# Mutating a minibinder against the HyCI endopeptidase

How does a small protein grip a surface where greasy side chains sit right beside charged ones? Covering leucine and isoleucine can be rewarding, but the neighboring glutamates, lysines and arginines need either water or a suitable partner. That is the problem posed by this patch of helices and loop on the hydrogenase 3 maturation endopeptidase HyCI, from the TACK group.

Target sequence: MSEDLKIRIKEALKGKFMVICIGNELRGDDGVGIYIGRRIKNALVTEFPESYIHRIRDERPESILFIDAVDFGGEPGSIIFSELKEIPSAISTHKLPLSLLIKILEEEGIKTRAYILGVQPKNIELGENLSPEVRRSAEMLISILRHII

Starting binder, 64 residues: QRPNFVIDVEAIPVPDDGRPVEVYEIWLRAAGSTKRYRVTLLADDPRPEERFVAFYRAFRRATQ

This is the structural model for those sequences.
Amino acid sequence: MSEDLKIRIKEALKGKFMVICIGNELRGDDGVGIYIGRRIKNALVTEFPESYIHRIRDERPESILFIDAVDFGGEPGSIIFSELKEIPSAISTHKLPLSLLIKILEEEGIKTRAYILGVQPKNIELGENLSPEVRRSAEMLISILRHII
Amino acid sequence: QRPNFVIDVEAIPVPDDGRPVEVYEIWLRAAGSTKRYRVTLLADDPRPEERFVAFYRAFRRATQ
Repeated sequence: MSEDLKIRIKEALKGKFMVICIGNELRGDDGVGIYIGRRIKNALVTEFPESYIHRIRDERPESILFIDAVDFGGEPGSIIFSELKEIPSAISTHKLPLSLLIKILEEEGIKTRAYILGVQPKNIELGENLSPEVRRSAEMLISILRHII
Repeated sequence: QRPNFVIDVEAIPVPDDGRPVEVYEIWLRAAGSTKRYRVTLLADDPRPEERFVAFYRAFRRATQ
């Protein structure tokens, strides 16, 4: 399973790529992207991925990997990896939906393939710690990503 | 290449008699301008991308 995930990520990130880790460290498991991003190389770490639109335009990456907490109905700590356009649109009330960010990039003529590597959160209430399930998945992802990035 | 812009997003809970309804307020401003443009999207909008794209295109036309 983890080798299959590694192969899929590696295939997605062939060529020039950017990694954008998203989250809020003060909201429990919503900090998982930040946790991962600070422990791998060359990741941009932010609560506001839209602040990087112009850097994406200037860098012209062939692909972008977003790393974030994603509520896709899995068990806490479950991992999803997919091209972003293949995930049903949903508006999160606490973050700009990445689907809107992708629409901006398209309107700016930016041709890039966007991927999401998501971890299912358990608890996003006020707090600075990852739940055990989410932390365990984050550590596994950090190990995988260090072999790719 | 089009001029740079600034985007700000807020998610605001709006009480609704039994369940909260959240609203995105999305603000766009051309770099170097003080004029801001706003679109409001409901969290349960079935087609928020279409509304946003129309707003974004109008913003770009107004600030080209």

Every structure and binding verdict here comes from computation, not experiment.

The starting binder lays its N-terminal loop and first strand along the target helix bearing Glu50, His54 and Arg57. Its second strand meets a target loop around Pro97, and its helix faces the target's Leu100 through Glu108. Each design is compared with the reference, the best design so far.

## Arg2 to Ala, Val53 to Asp

Problem: What happens when the binder's loop loses a positive charge and its helix gains a negative one?

Solution: The pair is predicted to impair binding severely, leaving no reliable pose. Arg2 forms a salt bridge with the target's Glu108, which alanine cannot do. Val53 rests against the target's Lys103 and Glu107, so aspartate there may repel the glutamate. Either could be responsible, and the reference stays.

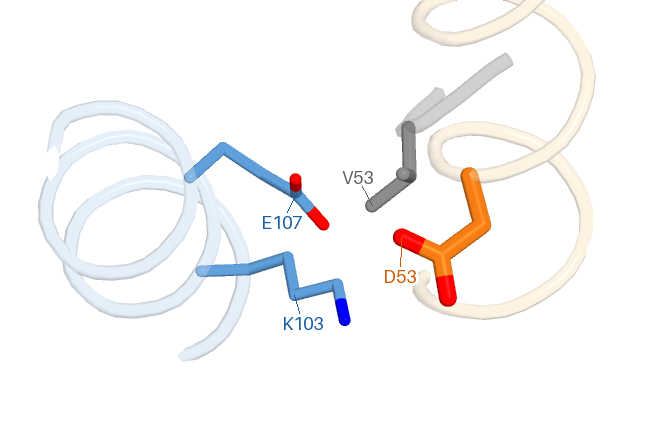
Val53 to Asp beside the target's Lys103 and Glu107, with the old side chain in gray, the new one in orange and target residues in blue. Each close-up shows one of several predicted models, with close polar atoms joined by dashes; only those that persist from model to model count as bonds in the text.

## Leu41 to Asn, Glu49 to Asp

Problem: How does the binder fare with a polar residue in its third strand and a shorter acid in its helix?

Solution: By the model, it is far less likely to bind, and its placement becomes uncertain. Glu49 hydrogen bonds to the target's Ser89 and Ser99 and lies against Leu100 and Lys103; aspartate may fall short. Leu41 only grazes the target's Leu100, but could support the binder's fold. Neither mutation is kept.

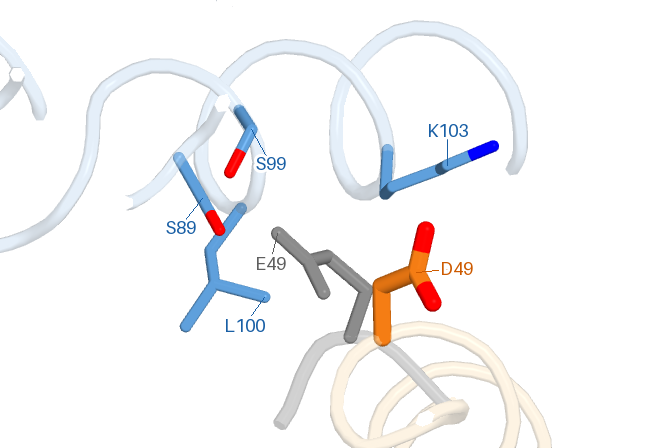
Glu49 to Asp near the target's Ser89, Ser99, Leu100 and Lys103.

## Asn4 to Asp, Tyr56 to Trp

Problem: What comes of an acid in the binder's loop and a larger ring on its helix?

Solution: Predicted binding improves, making this the reference. Asn4's hydrogen bond to the target's Arg57 becomes a salt bridge from Asp4. Trp56 preserves tyrosine's contacts with the target's Ile104 and Glu107 and its hydrogen bond to Glu108, and now also lies against Glu108. Binder Pro3 settles onto the target's His54, while Arg2 loses its salt bridge. Charge pairing and broader packing may both contribute.

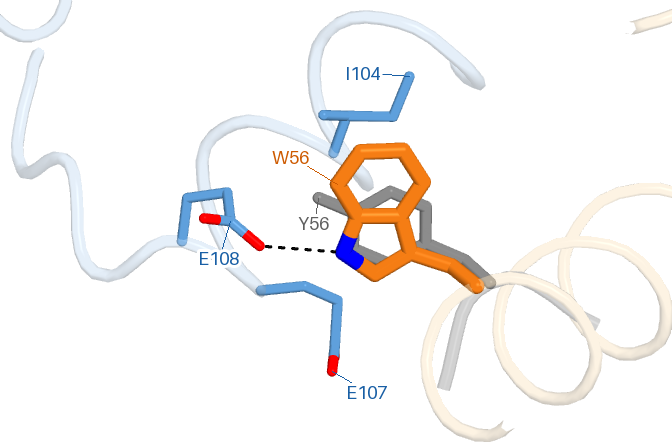
Tyr56 to Trp with the target's Ile104, Glu107 and Glu108.

## Gln1 to Ser

Problem: Does shortening the binder's first side chain matter?

Solution: This design is more likely to bind, by the model, and becomes the reference. Gln1 merely brushes the target's Asp58, whereas Ser1 hydrogen bonds to it through both backbone and side chain. A hydroxyl close to the backbone probably lets both reach the acid together.

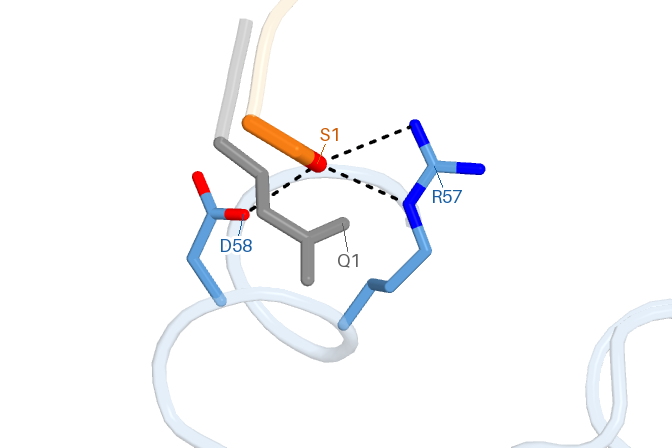
Gln1 to Ser next to the target's Arg57 and Asp58.

## Tyr24 to Asn

Problem: What if a small amide replaces an aromatic ring on the binder's second strand?

Solution: The mutation is predicted to improve binding and is carried forward. Tyr24 leans on the target's Lys95 and Pro97; Asn24 touches Lys95 and hydrogen bonds to its backbone. The smaller residue may fit this loop more comfortably. The gain comes even though binder Val9 leaves the target's Leu96 and binder Asp4 approaches the like-charged Glu108.

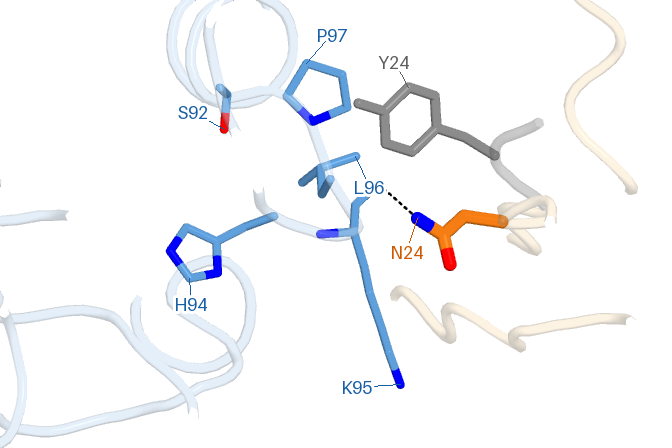
Tyr24 to Asn by the target's Ser92, His94, Lys95, Leu96 and Pro97.

## Asp4 to Gln, Val9 to Arg, Arg57 to Lys

Problem: How do these changes across the binder's loop, strand and helix combine?

Solution: Modelled binding deteriorates sharply, with no dependable pose, so the reference stands. Glutamine cannot reproduce Asp4's salt bridge to the target's Arg57. Arg9 brings positive charge to where valine touches the target's Lys95. Lysine keeps the charge of binder Arg57 but may pair differently with the target's Glu107. These effects cannot be separated.

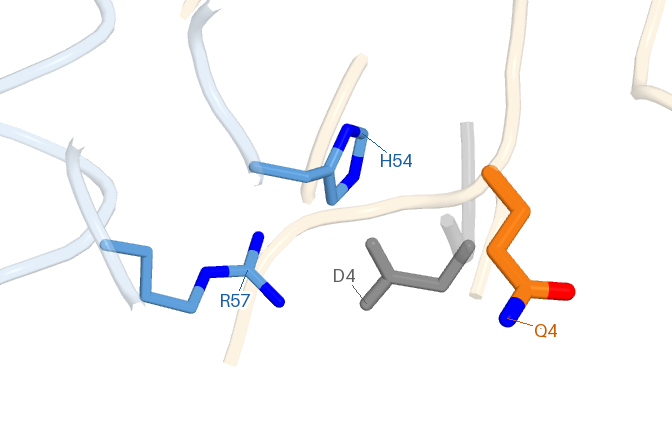
Asp4 to Gln, laid onto the earlier design's pose, with the target's His54 and Arg57.

## Ile7 to Val, Val9 to Ala, Glu22 to Ile

Problem: What follows from trimming two side chains on the binder's first strand and removing an acid from its second?

Solution: The model makes this design more likely to bind, and all three mutations enter the reference. Val7 keeps the target's Glu50 and adds Ile104; Ala9 keeps Lys95 and adds Leu96. Smaller side chains may let the strand sit closer. Position 22 has no lasting target contact either way.

Binder Asp4 also moves away from the target's Glu108. Asn24 trades Lys95 for the target's Pro97, suggesting that its earlier hydrogen bond is dispensable.

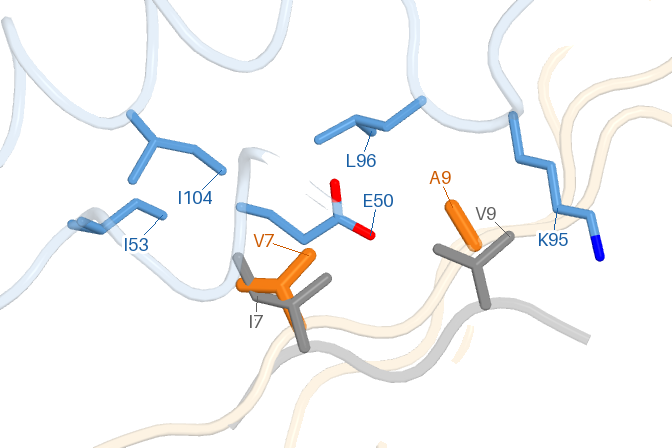
Ile7 to Val and Val9 to Ala with the target's Glu50, Ile53, Lys95, Leu96 and Ile104.

## Pro3 to His, Val7 to Leu, Arg60 to Glu

Problem: What is the effect of two side-chain swaps near the binder's N-terminus and a charge reversal on its helix?

Solution: A large loss of binding is predicted, and the model cannot settle on a pose. Glu60 would face the target's Glu108 with like charge, where arginine forms a salt bridge. Histidine replaces the proline resting on the target's His54, and leucine may crowd Val7's spot between Glu50 and Ile104. Any could contribute; none is kept.

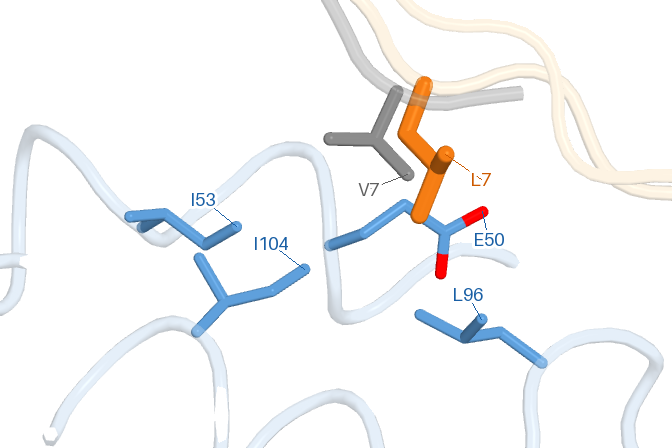
Val7 to Leu, overlaid on the earlier design's pose, with the target's Glu50, Ile53, Leu96 and Ile104.

## Phe5 to Tyr, Glu10 to Ile

Problem: What if the binder's first strand gains a hydroxyl and loses an acid?

Solution: The design is much less likely to bind, by the model, and lacks a trustworthy pose. Phe5 nestles against the target's Ile53, His54 and Glu108, where an added hydroxyl may be hard to accommodate. Isoleucine cannot make Glu10's salt bridge to the target's Lys95. The reference is unchanged.

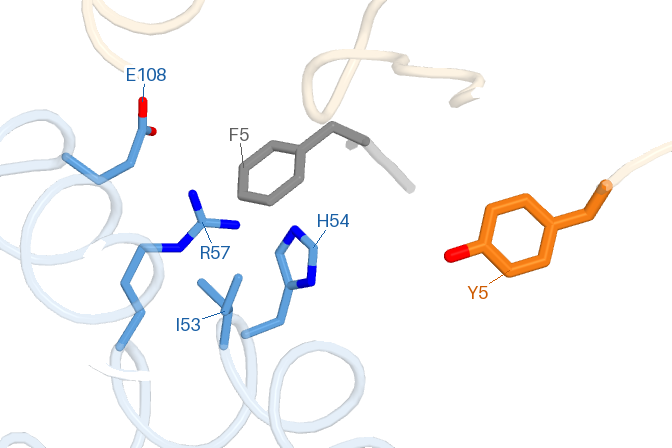
Phe5 to Tyr, placed on the earlier design's pose, with the target's Ile53, His54, Arg57 and Glu108.

## Pro20 to Arg, Pro48 to Ile

Problem: How does the binder respond to replacing prolines in its second strand and helix?

Solution: Together they are predicted to improve binding, giving a new reference. Neither proline touches the target consistently, nor does Arg20, but Ile48 reaches the target's Leu100. Binder Glu49 swaps its hydrogen bond to the target's Ser99 for a salt bridge with Lys103. Covering leucine is a plausible benefit, though an indirect effect of Arg20 remains possible.

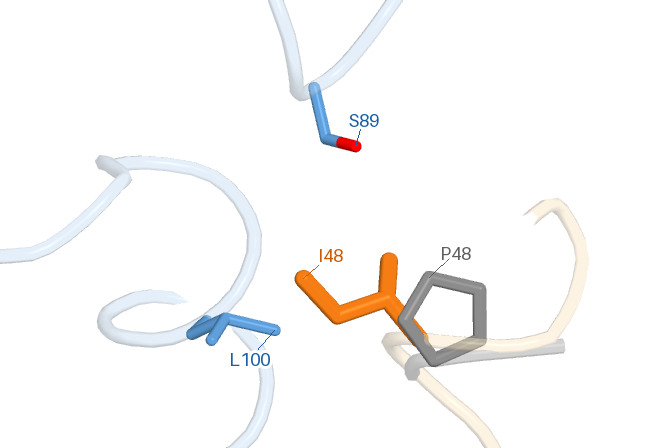
Pro48 to Ile near the target's Ser89 and Leu100.

## Ser1 to Gln, Ala11 to Val

Problem: What does restoring the binder's first residue do alongside a bulkier position 11?

Solution: Predicted binding weakens, and the reference holds. Gln1 loses serine's hydrogen bond to the target's Asp58, only skimming it and Arg57. Val11 touches the target's Lys95 just as alanine does, and binder Ala9 gains contact there. The earlier single mutation at position 1 points toward glutamine as the cause, without clearing valine.

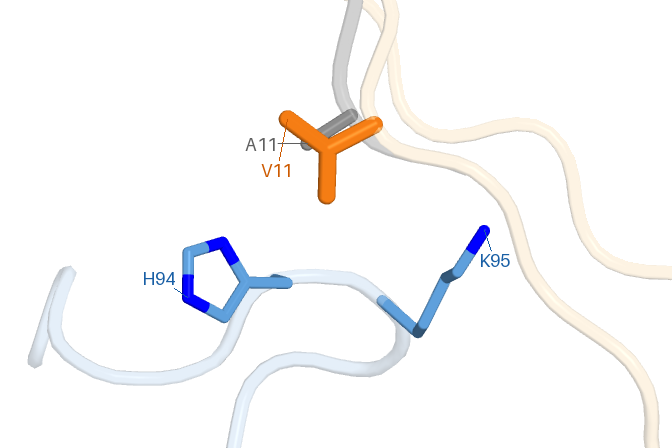
Ala11 to Val beside the target's His94 and Lys95.

## Phe5 to Pro, Glu10 to Ile

Problem: How does proline at binder position 5 fare when paired with Ile10?

Solution: This pair is predicted to impair binding greatly and is dropped. Neither new residue keeps steady target contact. Binder Pro3 also leaves the target's His54, and Ile48 leaves Leu100. Proline removes the aromatic ring and may distort the strand. Because both position 5 variants include Ile10, the lost salt bridge to Lys95 could also explain both results.

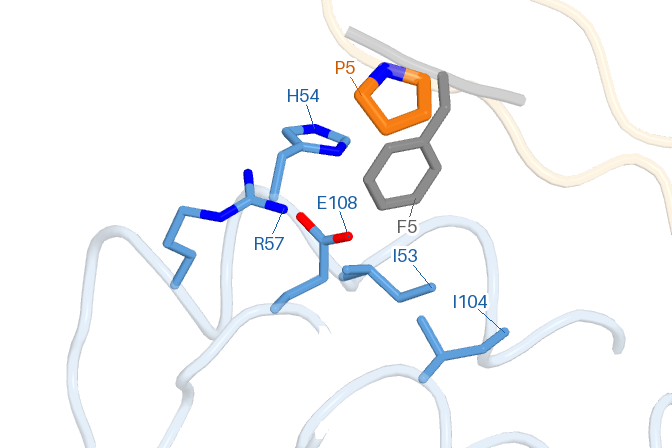
Phe5 to Pro with the target's Ile53, His54, Arg57, Ile104 and Glu108.

## Pro3 to Leu

Problem: What does leucine do in place of the binder's loop proline?

Solution: Binding becomes far less likely, by the model, with no convincing pose, so proline stays. Leucine is also nonpolar, which suggests that Pro3 offers more than a greasy surface against the target's His54. Its ring may hold the backbone in a shape that positions Asp4 and Phe5.

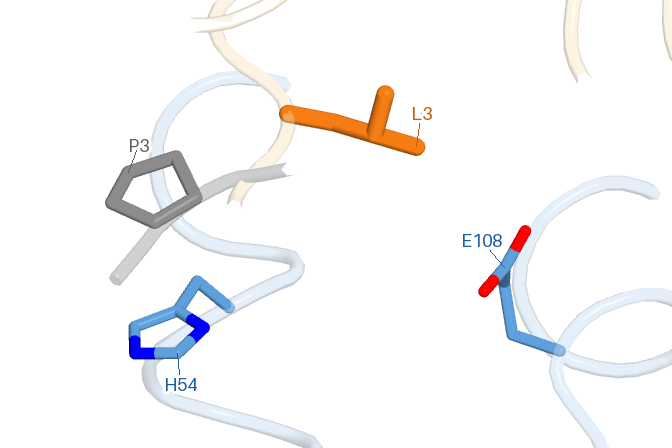
Pro3 to Leu near the target's His54 and Glu108.

## Pro3 to Glu, Ile26 to Phe, Arg57 to Tyr

Problem: What results from an acidic loop residue and two new aromatic rings on the binder?

Solution: The model predicts a steep drop in binding and gives no firm placement. Losing Pro3 may be enough, as the leucine variant suggests. Phenylalanine could also crowd the target's Leu96, which Ile26 touches, and tyrosine removes binder Arg57's salt bridge to the target's Glu107. The reference remains.

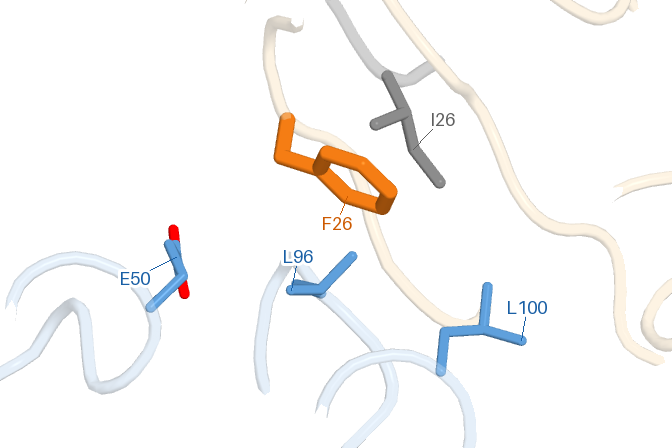
Ile26 to Phe, superimposed on the earlier design's pose, with the target's Glu50, Leu96 and Leu100.

## Asp4 to Leu

Problem: What happens when the binder's loop aspartate becomes a hydrocarbon of similar size?

Solution: Leucine is predicted to impair binding heavily, yields no reliable pose and is discarded. Asp4 hydrogen bonds to the target's His54 through backbone and side chain, and pairs with its Arg57. Leucine's side chain can do neither. Since asparagine is tolerated but the design containing glutamine fares poorly, a short polar residue seems to fit best.

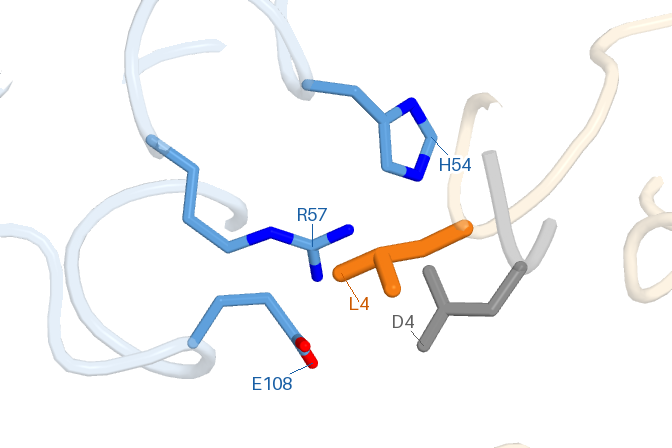
Asp4 to Leu, laid onto the earlier design's pose, with the target's His54, Arg57 and Glu108.

## Val53 to Glu, Arg57 to Tyr

Problem: How does the binder's helix behave with an added acid and an aromatic in place of arginine?

Solution: By the model it is much less likely to bind, and the pose is unresolved. Both original residues touch the target's Glu107. The mutations remove its positive partner and put a negative charge nearby, which plausibly outweighs any attraction to the target's Lys103. Neither is tested alone, and neither is kept.

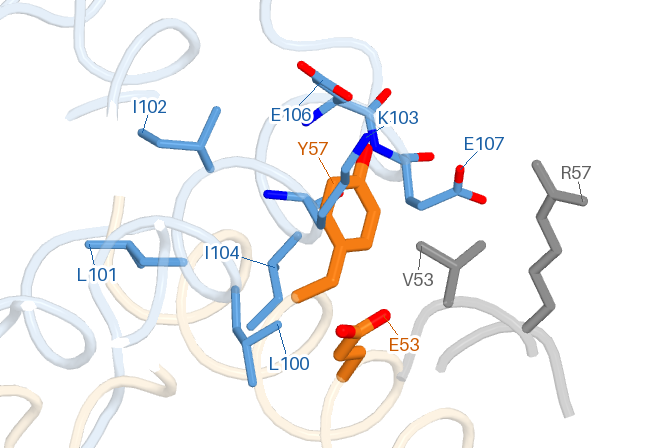
Val53 to Glu and Arg57 to Tyr, overlaid on the earlier design's pose, with the target's Leu100 through Ile104, Glu106 and Glu107.

## Val7 to Tyr

Problem: What does an aromatic ring do at binder position 7?

Solution: Predicted binding falls substantially, so valine stays. Tyr7 still touches the target's Glu50 but loses Ile104, and the binder shifts. Its Phe5 leaves the target's Glu108, Ala9 leaves Leu96, and Glu10 loses its salt bridge to Lys95. The ring probably wedges the strand away from a spot sized for valine or isoleucine.

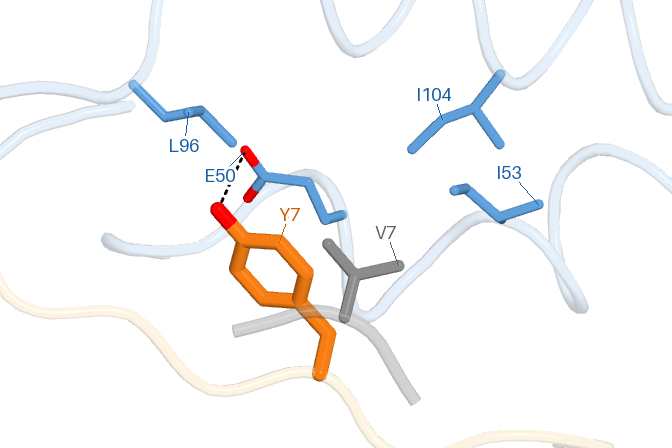
Val7 to Tyr with the target's Glu50, Ile53, Leu96 and Ile104.

## The resulting binder

The best design overall is the one that adds Arg20 and Ile48, retaining Ser1, Asp4, Val7, Ala9, Ile22, Asn24 and Trp56. By the model, it is far more likely to bind than the starting binder, and its interface is predicted with confidence.

Final sequence: SRPDFVVDAEAIPVPDDGRRVIVNEIWLRAAGSTKRYRVTLLADDPRIEERFVAFWRAFRRATQ

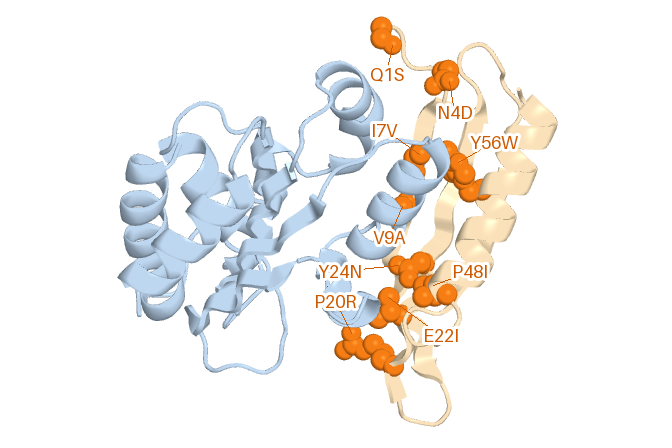
The whole final complex, with the target in pale blue, the binder in pale orange and side chains that differ from the start as orange spheres.

## What this target wants

Along the target's Glu50 to Asp58 helix, the predictions favor a precisely shaped loop and strand: Ser1 for Asp58, rigid Pro3 against His54, Asp4 for His54 and Arg57, and compact Val7 between Glu50 and Ile104. Single mutations support these choices most directly. Phe5 covers the target's Ile53, though it is never changed alone.

At the target's Lys95 to Pro97 loop, they favor modest side chains, including binder Ala9, Asn24 and Ile26, with Glu10 pairing with Lys95.

On the other target helix, they favor nonpolar cover for Leu100 and Ile104 from binder Ile48, Phe52 and Trp56, with Val53 alongside. Opposite charges line the edge: binder Glu49, Arg57 and Arg60 meet the target's Lys103, Glu107 and Glu108, respectively.

The predictions argue against replacing Pro3, making position 4 hydrophobic or putting a large ring at position 7. On less direct evidence from combined mutations, they also disfavor breaking those salt bridges or adding acids opposite the target's Glu107 and Glu108.